Binding a mixed nonpolar and charged surface on a Nannocystis DUF4398 protein

This site on a DUF4398 domain-containing protein from Nannocystis poses a problem of mixed chemistry. Its helices expose methionine and leucine among charged side chains, beside a strand and loops that mingle amides with hydrocarbon. A binder must cover the nonpolar surface while compensating the polar groups for any water they lose.

Target sequence: MPRLSLGLWLVLVFACGESPREVYTQGMKAEGEAERGPCKLVFDPQIGQNVISGDQIQSCLKGQEEALALYDKASALGLKDLDFERTRERARERAKRLQGMLTTLRELEQPEYPGGKAP

Starting antibody Fv: VH: QITLKESGPTLVKPTQTLTLTCTFSGFSMGLLFTALSWIRQPPGKALEWLASIYYKGKTFNNPSLKSRLTVTKDTSKNQVVLTMTNMDPVDTATYYCARMGVFMLLEDINAVWGQGTLVTVSS VL: DIQMTQSPSSLSTSVGDRVTITCRASQGIDDDLAWYQQKPGKAPKLLIYAADELQSGVASRFSGSGSGTDFTFTISSLQPEDVATYFCQQTGGLYLTFGQGTKLEIK

Modelled complex:
Amino acid sequence: MPRLSLGLWLVLVFACGESPREVYTQGMKAEGEAERGPCKLVFDPQIGQNVISGDQIQSCLKGQEEALALYDKASALGLKDLDFERTRERARERAKRLQGMLTTLRELEQPEYPGGKAP
Amino acid sequence: QITLKESGPTLVKPTQTLTLTCTFSGFSMGLLFTALSWIRQPPGKALEWLASIYYKGKTFNNPSLKSRLTVTKDTSKNQVVLTMTNMDPVDTATYYCARMGVFMLLEDINAVWGQGTLVTVSS
Amino acid sequence: DIQMTQSPSSLSTSVGDRVTITCRASQGIDDDLAWYQQKPGKAPKLLIYAADELQSGVASRFSGSGSGTDFTFTISSLQPEDVATYFCQQTGGLYLTFGQGTKLEIK
Repeated sequence: MPRLSLGLWLVLVFACGESPREVYTQGMKAEGEAERGPCKLVFDPQIGQNVISGDQIQSCLKGQEEALALYDKASALGLKDLDFERTRERARERAKRLQGMLTTLRELEQPEYPGGKAP
Repeated sequence: QITLKESGPTLVKPTQTLTLTCTFSGFSMGLLFTALSWIRQPPGKALEWLASIYYKGKTFNNPSLKSRLTVTKDTSKNQVVLTMTNMDPVDTATYYCARMGVFMLLEDINAVWGQGTLVTVSS
Repeated sequence: DIQMTQSPSSLSTSVGDRVTITCRASQGIDDDLAWYQQKPGKAPKLLIYAADELQSGVASRFSGSGSGTDFTFTISSLQPEDVATYFCQQTGGLYLTFGQGTKLEIK
């Protein structure tokens, strides 16, 4: 008769929730989809350089924020390894950078001449 | 293929207004986060940013000079004009126009400088 | 207003030596930093953009590193044609600022 059965019977089977690794994998998938989609710069040969629109920046940021939210969830579920922490920090910095670009774009699009004195 | 050239007077008397024109080719003023900027350099001294104009005509001036500076554009002539009032001998410098980009997403945008024009402010 | 503090202000060293120049931003600018070379009577020449990206046509002995507030420019083996003044510039905002420059000489 196994003498460890009491401790084993007190362990409830919890078949709920996603593992931290599964949530991390979902975040990497979301980030990869953003990078292949709205975050991908498109070279315009008539201009001779990459172009981007404000709508594209906004869509890229949305995808990056979805990935970051999943990384934050994985961290809250206990994921701690170095590669994960590095990935999460890079995602946070990318999202912060994209938000800064949108803020700057809004400043560029503000009228300089409140009250209608513009040329 | 991208070119910029500054033109205007090389000698200005104190109190006069300096007007410099930057004539450019090979790029469009319609690009996000790309500016045409004016920068000056007194002989033997550091570069000083003066002003930038962006794709919708929005301008940003160096706060230390703000009331003296006006930047305008004439898209039909591919020109940007700097006006600087109340010139003083300390404003003697080489004046450059340059195409400049901001943010990493425009990694293919090379900063391109004009040759510069020396403006001397003297009686 | 983002201030750029560059050091040293001048440097005299020998051909073949490693040269290191630093810039410090008064606030975080991510990797939005450029390095320029300027020879007397000439416009500045872009060497490095985005802190560590080598501009096309620039010799591989030039490199950059850093992010945030602390940035380093390196010449791995100084050549005679590298005698110039070097500047950093922040490009992370609509108000542009330059470092005061480093004059590089050969002793």

All structures and outcomes here come from computation rather than experiment. Numbering is sequential along each chain. Binder residues carry the prefix VH or VL, and unprefixed residues belong to the target. Each round mutates the incumbent, the best design so far.

At the start, VH Phe33 and VH Phe103 cover Met101 and Thr104, while CDR-H2 and VL Leu94 surround Leu108. Three CDR-L1 aspartates form salt bridges with Arg97.

Round 1 combines VH K56H, K58L and T59H in CDR-H2 and is expected to reduce affinity greatly. The original lysines lie against Glu109 and Leu108, with hydrogen bonds running from VH Lys58 to the Gln110 backbone and from VH Thr59 to Glu112. Disturbing these may be costly, but the variant cannot be placed reliably, so its contacts are unknown. The starting design stays.

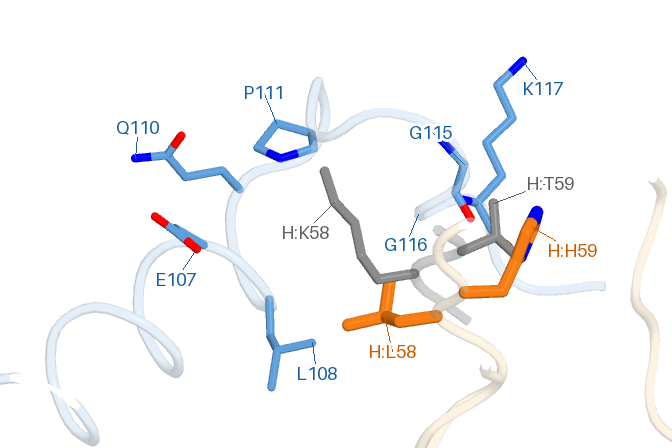
VH K58L and T59H near Leu108 and Gln110, with old side chains gray, new ones orange and target residues blue. These views use one predicted model apiece and draw its polar contacts as dashes; the text counts only contacts that most of the models share.

In round 2, VH L105K and I109Q in CDR-H3, with VL D30Y in CDR-L1, are expected to enhance affinity. VH residue 105 leaves Met101 to brush Leu41 and Asn50, and VH residue 109 shifts a light contact from Gln49 to Asn50. VL Tyr30 rests against Arg97 in place of a salt bridge. A ring may suit this arginine because other aspartates remain nearby to balance its charge, although no mutation is isolated. All three are carried forward.

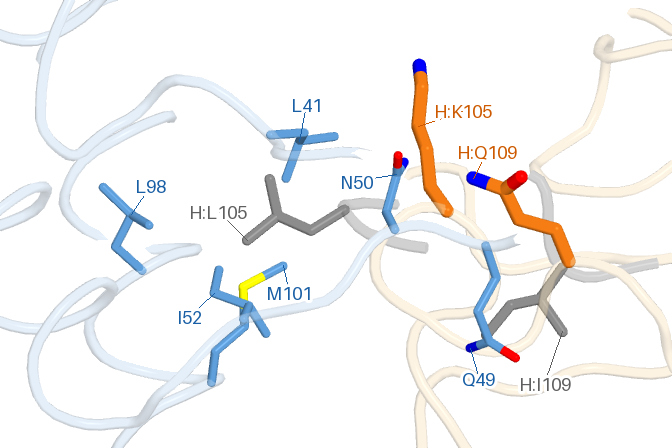
VH L105K and I109Q near Leu41, Gln49, Asn50 and Met101.

Round 3, VH F103Y and E107D in CDR-H3, is expected to leave affinity about the same. The tyrosine preserves contact with Met101 and Thr104 and adds a hydrogen bond to Thr104, perhaps only repaying the cost of dehydrating its hydroxyl. The shorter acid still grazes Gln49 but no longer reaches Asn50 or Ile52. Neither mutation is kept.

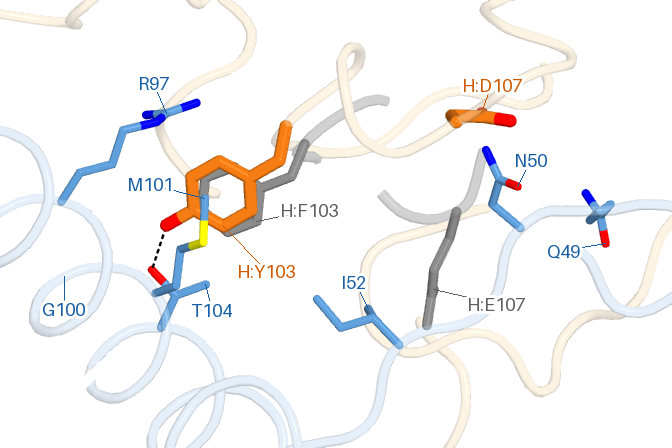
VH F103Y and E107D near Gln49, Met101 and Thr104.

Little change in affinity is expected from round 4, which joins VH F103Y, L106Y and Q109D in CDR-H3. The hydrogen bond to Thr104 reappears, but VH Tyr106 only skims Leu41, whereas the leucine lay against Met101. VH Asp109 grazes Gln49, and VH Lys105 approaches the like-charged Arg97. Gains and losses may cancel, and the incumbent stands.

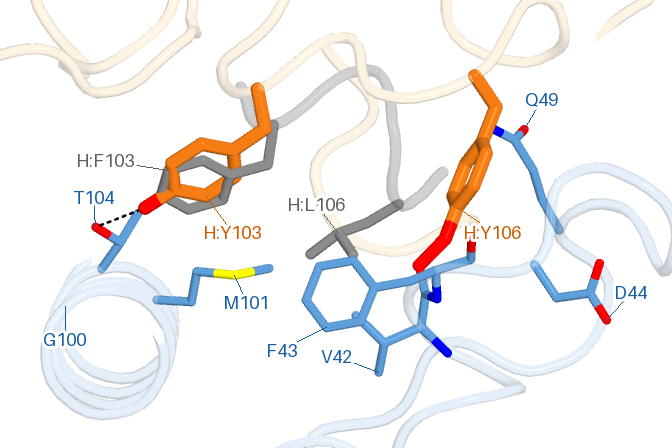
VH F103Y and L106Y near Gln49, Met101 and Thr104.

Round 5 makes VH L31Y in CDR-H1, VH Y54N in CDR-H2 and VH E107D, a set expected to reduce affinity sharply. In the incumbent, VH Leu31 meets Ile47 and Gln49, and VH Tyr54 covers Leu108. A small, polar asparagine would plausibly cover that leucine poorly, but no dependable binding arrangement emerges to confirm this. The set is discarded.

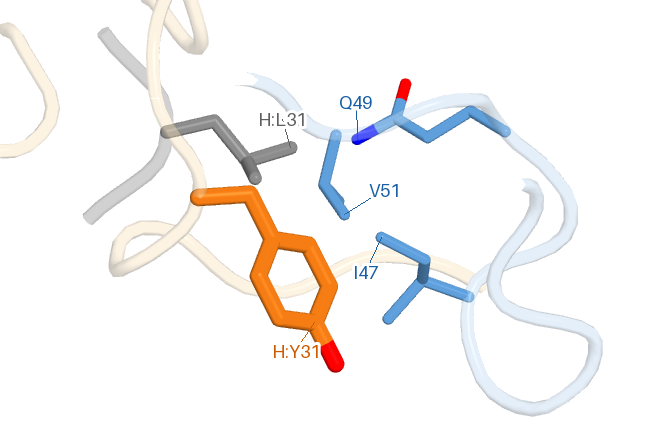
VH L31Y near Ile47, Gln49 and Val51.

In round 6, VH K56N and G57D in CDR-H2, with the reversion VL Y30D, are expected to reduce affinity. VH residue 56 trades contact with Glu109 for a hydrogen bond to the Leu108 backbone, while VH residue 57 remains without a steady partner. VL Asp30 pairs with Lys96, and Arg97 loses both the tyrosine and its salt bridge to VL Asp32 as VH Lys105 draws near. Poorer accommodation of Arg97 may explain the result, and the incumbent is retained.

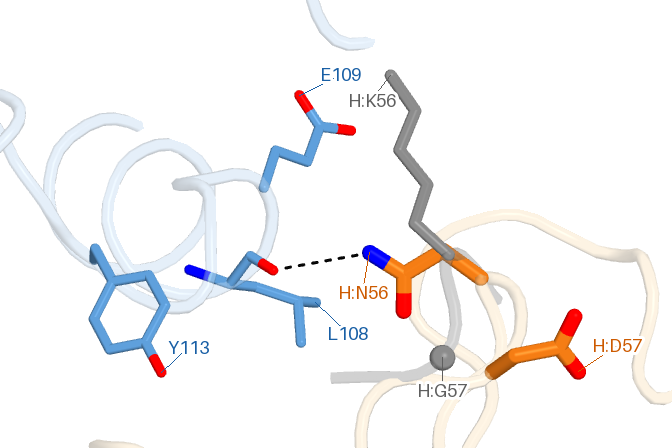
VH K56N and G57D near Leu108, Glu109 and Tyr113.

Round 7 pairs VH F60I in CDR-H2 with VH L106Y and is expected to enhance affinity. The isoleucine maintains the phenylalanine's contact with Leu108. VH Tyr106 now spans Leu41, Ile52, Arg97 and Met101, where the leucine met only Met101. Bridging loop and helix residues plausibly outweighs the approach of VH Lys105 to Arg97. The same tyrosine lacks this fit in round 4, so any benefit appears to depend on context. Both mutations enter the incumbent.

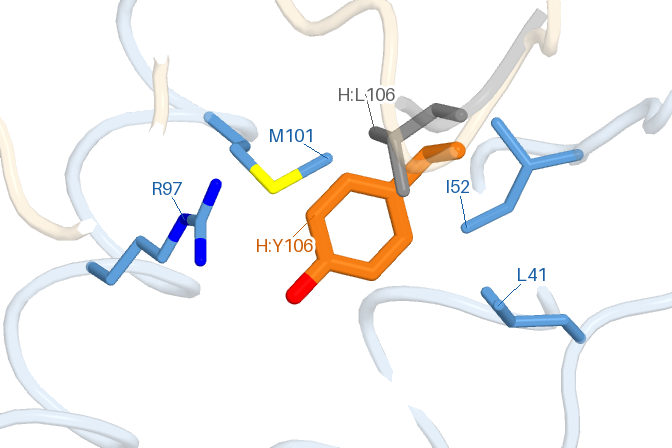
VH L106Y near Leu41, Ile52, Arg97 and Met101.

For round 8, VH Y54D, VH D108E in CDR-H3 and VL Y30W are expected to reduce affinity severely. The replaced residues respectively cover Leu108, graze Gln49 and lean on Arg97. The variant has no trustworthy placement, so the cause is uncertain, although a carboxylate is a poor match for Leu108. Nothing is carried forward.

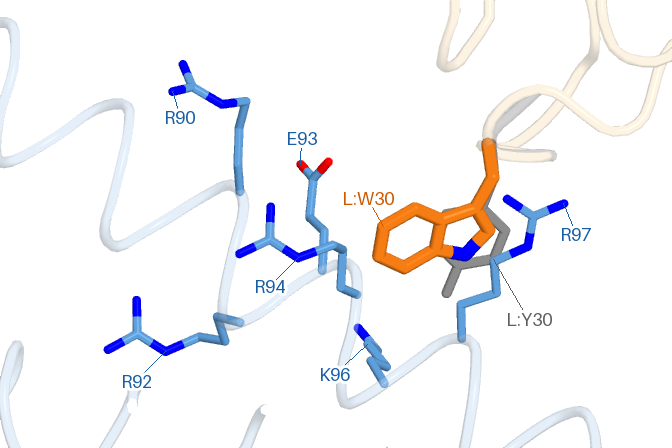
VL Y30W near Glu93, Lys96 and Arg97, with the variant superimposed on the earlier design's pose.

Round 9 introduces VL Y30A and, in CDR-L3, VL L94V, which together are expected to reduce affinity greatly. Alanine scarcely reaches Arg97, and valine keeps Leu108 but gives up Thr104 and Glu107. Hydrogen bonds from CDR-H3 to Gln49 and Asn50 also disappear. Both replacements seem too short for the helical face, and the incumbent remains.

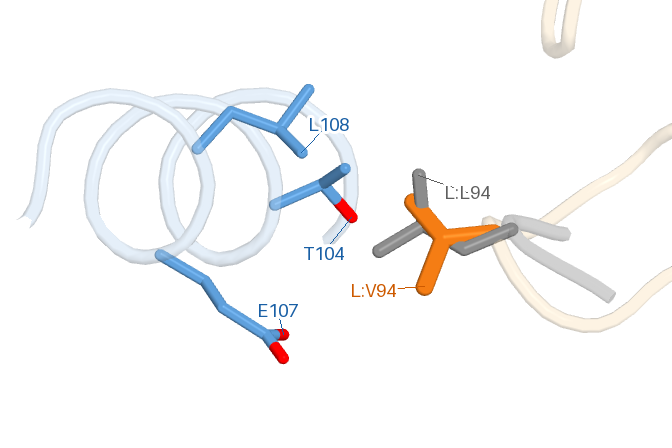
VL L94V near Thr104, Glu107 and Leu108.

In round 10, VH L31S, VH D108N and VL L94K are expected to reduce affinity steeply. The serine loses Gln49, and the asparagine makes only glancing contacts around it. VL Lys94 merely brushes Glu107 instead of spanning Thr104, Glu107 and Leu108, and VH Phe33 and VH Ile60 also leave Leu108. A complementary charge apparently cannot replace that nonpolar cover. The variant is dropped.

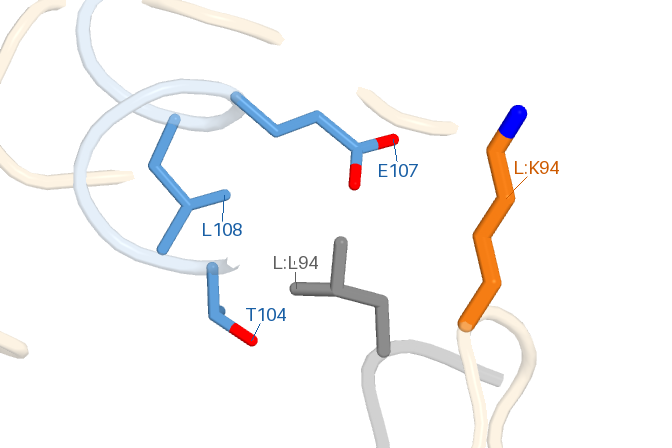
VL L94K near Thr104, Glu107 and Leu108.

Round 11 alters CDR-H3 through VH R99H, Y106V and E107H and is expected to reduce affinity. VH His99 lacks the arginine's hydrogen bond to Gln49, and VH His107 retains only a light touch on Asn50. Valine holds Ile52 and Met101 but misses Leu41 and Arg97. Shorter reach at VH positions 99 and 106 is a plausible cause. The incumbent is unchanged.

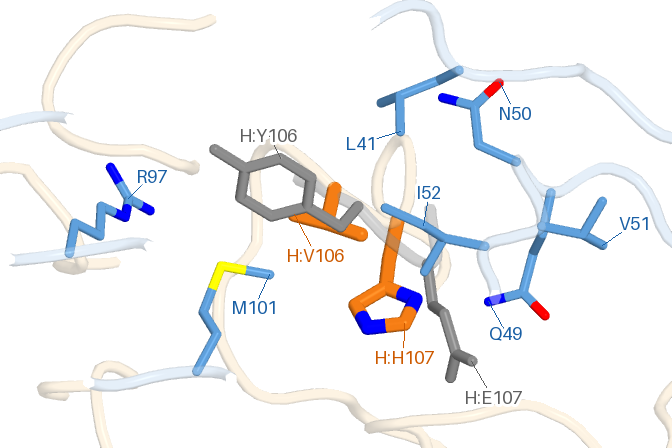
VH Y106V and E107H near Leu41, Asn50, Ile52, Arg97 and Met101.

With VH F103G and A111F in CDR-H3 plus VL Y30D, round 12 is expected to reduce affinity sharply. Glycine removes the ring over Met101 and Thr104, VH residue 111 has no steady contact in either form, and VL Asp30 leaves Arg97 to graze Lys96. Leu108 also loses cover. The removal of aromatic surface probably contributes, and none of the mutations is kept.

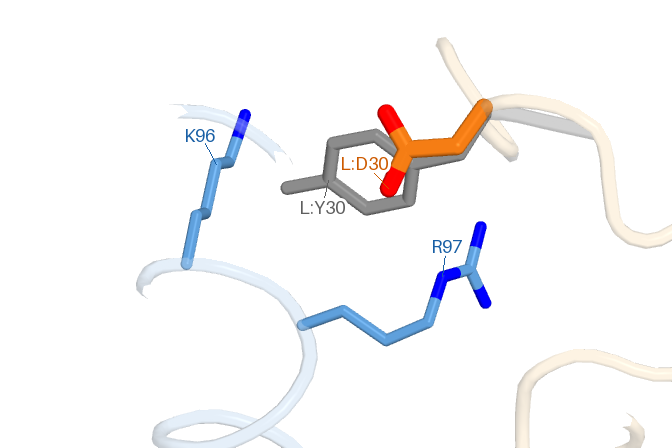
VL Y30D near Lys96 and Arg97, with the old binder superimposed on the new pose.

Round 13 restores two starting residues through VH K105L and VL Y30D, and the pair is expected to reduce affinity. Leucine regains Met101 and removes a positive charge near Arg97, while aspartate trades ring contact for a salt bridge to that arginine. However, hydrogen bonds to Asn50 and Gln49 vanish, and VH Tyr106 leaves Ile52. These losses may outweigh the local gains, and the incumbent holds.

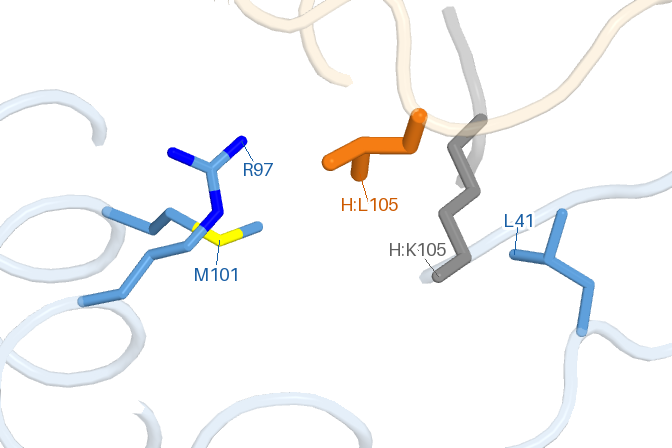
VH K105L near Leu41, Arg97 and Met101.

In round 14, VH S28D in CDR-H1, VH D108E and VL Y30L are expected to reduce affinity greatly. VH Asp28 gains contact with Gln46, and VH Glu108 turns a glancing contact into hydrogen bonds with Gln49 and Asn50. Meanwhile, VL Leu30 meets Lys96 instead of Arg97, VH Leu32 loses Ser53 and Leu105, and VH Phe33 loses Leu108. The polar gains seem unable to repay the lost packing, and the variant is set aside.

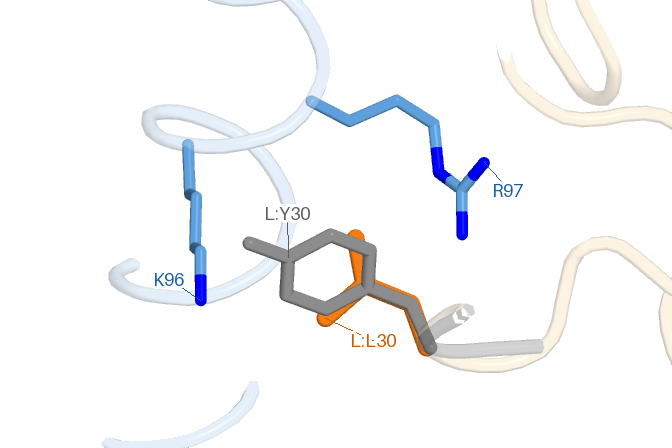
VL Y30L near Lys96 and Arg97, with the old binder superimposed on the new pose.

Round 15 combines VH Y55R in CDR-H2 with VH G101D and K105I in CDR-H3 and is expected to enhance affinity. VH Tyr55 has no steady contact in the incumbent, whereas arginine forms a salt bridge with Glu109. VH Ile105 gives up a backbone hydrogen bond to Asn50, lightly meets Leu41, Ile52 and Met101, and removes the like charge beside Arg97. VH Asp101, like the glycine, has no steady target partner. VL Tyr30 gains Lys96, and VH Phe33 exchanges Ile52 and Leu108 for Met101. Better charge matching is a reasonable inference, and all three mutations are kept.

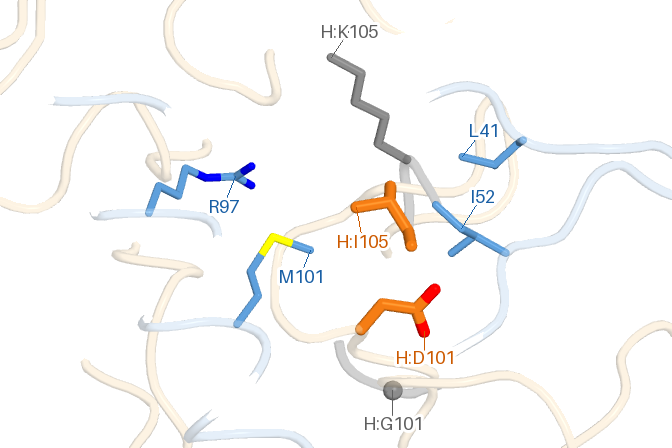
VH K105I and G101D near Leu41, Ile52, Arg97 and Met101.

The round 15 design is the best overall. It has a confidently modelled interface, and its accumulated mutations are expected to enhance affinity greatly over the start.

Final sequence: VH: QITLKESGPTLVKPTQTLTLTCTFSGFSMGLLFTALSWIRQPPGKALEWLASIYRKGKTINNPSLKSRLTVTKDTSKNQVVLTMTNMDPVDTATYYCARMDVFMIYEDQNAVWGQGTLVTVSS VL: DIQMTQSPSSLSTSVGDRVTITCRASQGIYDDLAWYQQKPGKAPKLLIYAADELQSGVASRFSGSGSGTDFTFTISSLQPEDVATYFCQQTGGLYLTFGQGTKLEIK

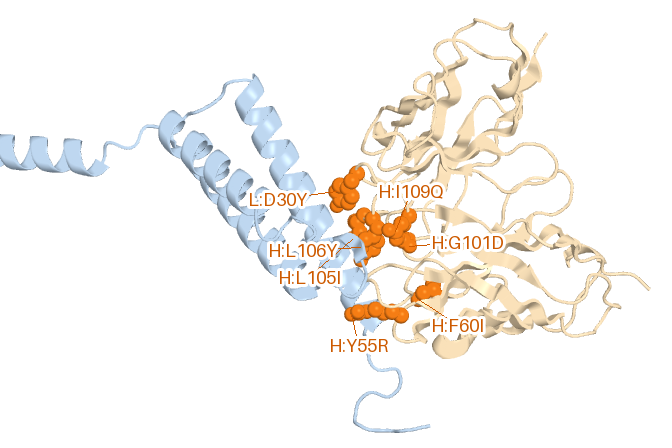
The final complex, with the target pale blue, the binder pale orange and side chains that differ from the start as orange spheres.

The predictions favor broad nonpolar cover of Met101, Thr104, Leu105 and Leu108, supplied by aromatic rings at VH positions 33, 54 and 103, leucines at VH 32 and VL 94, and the long side chain of VH Lys58. Beside the strand and loops, the preferred design places VH Leu31 against Ile47 and Val51, VH Tyr106 against Leu41, and the amide of VH Gln109 at Gln49. At the charged margins, the predictions favor basic residues at VH 55 and 56 facing Glu109, an acid at VL 32 facing Arg97, and tyrosine at VL 30 across Glu93, Lys96 and Arg97. They disfavor shrinking or charging the central nonpolar residues, replacing VL Tyr30, and gaining peripheral hydrogen bonds at the expense of helix coverage. Because every round changes several residues, these preferences are firmer for combinations than for single positions.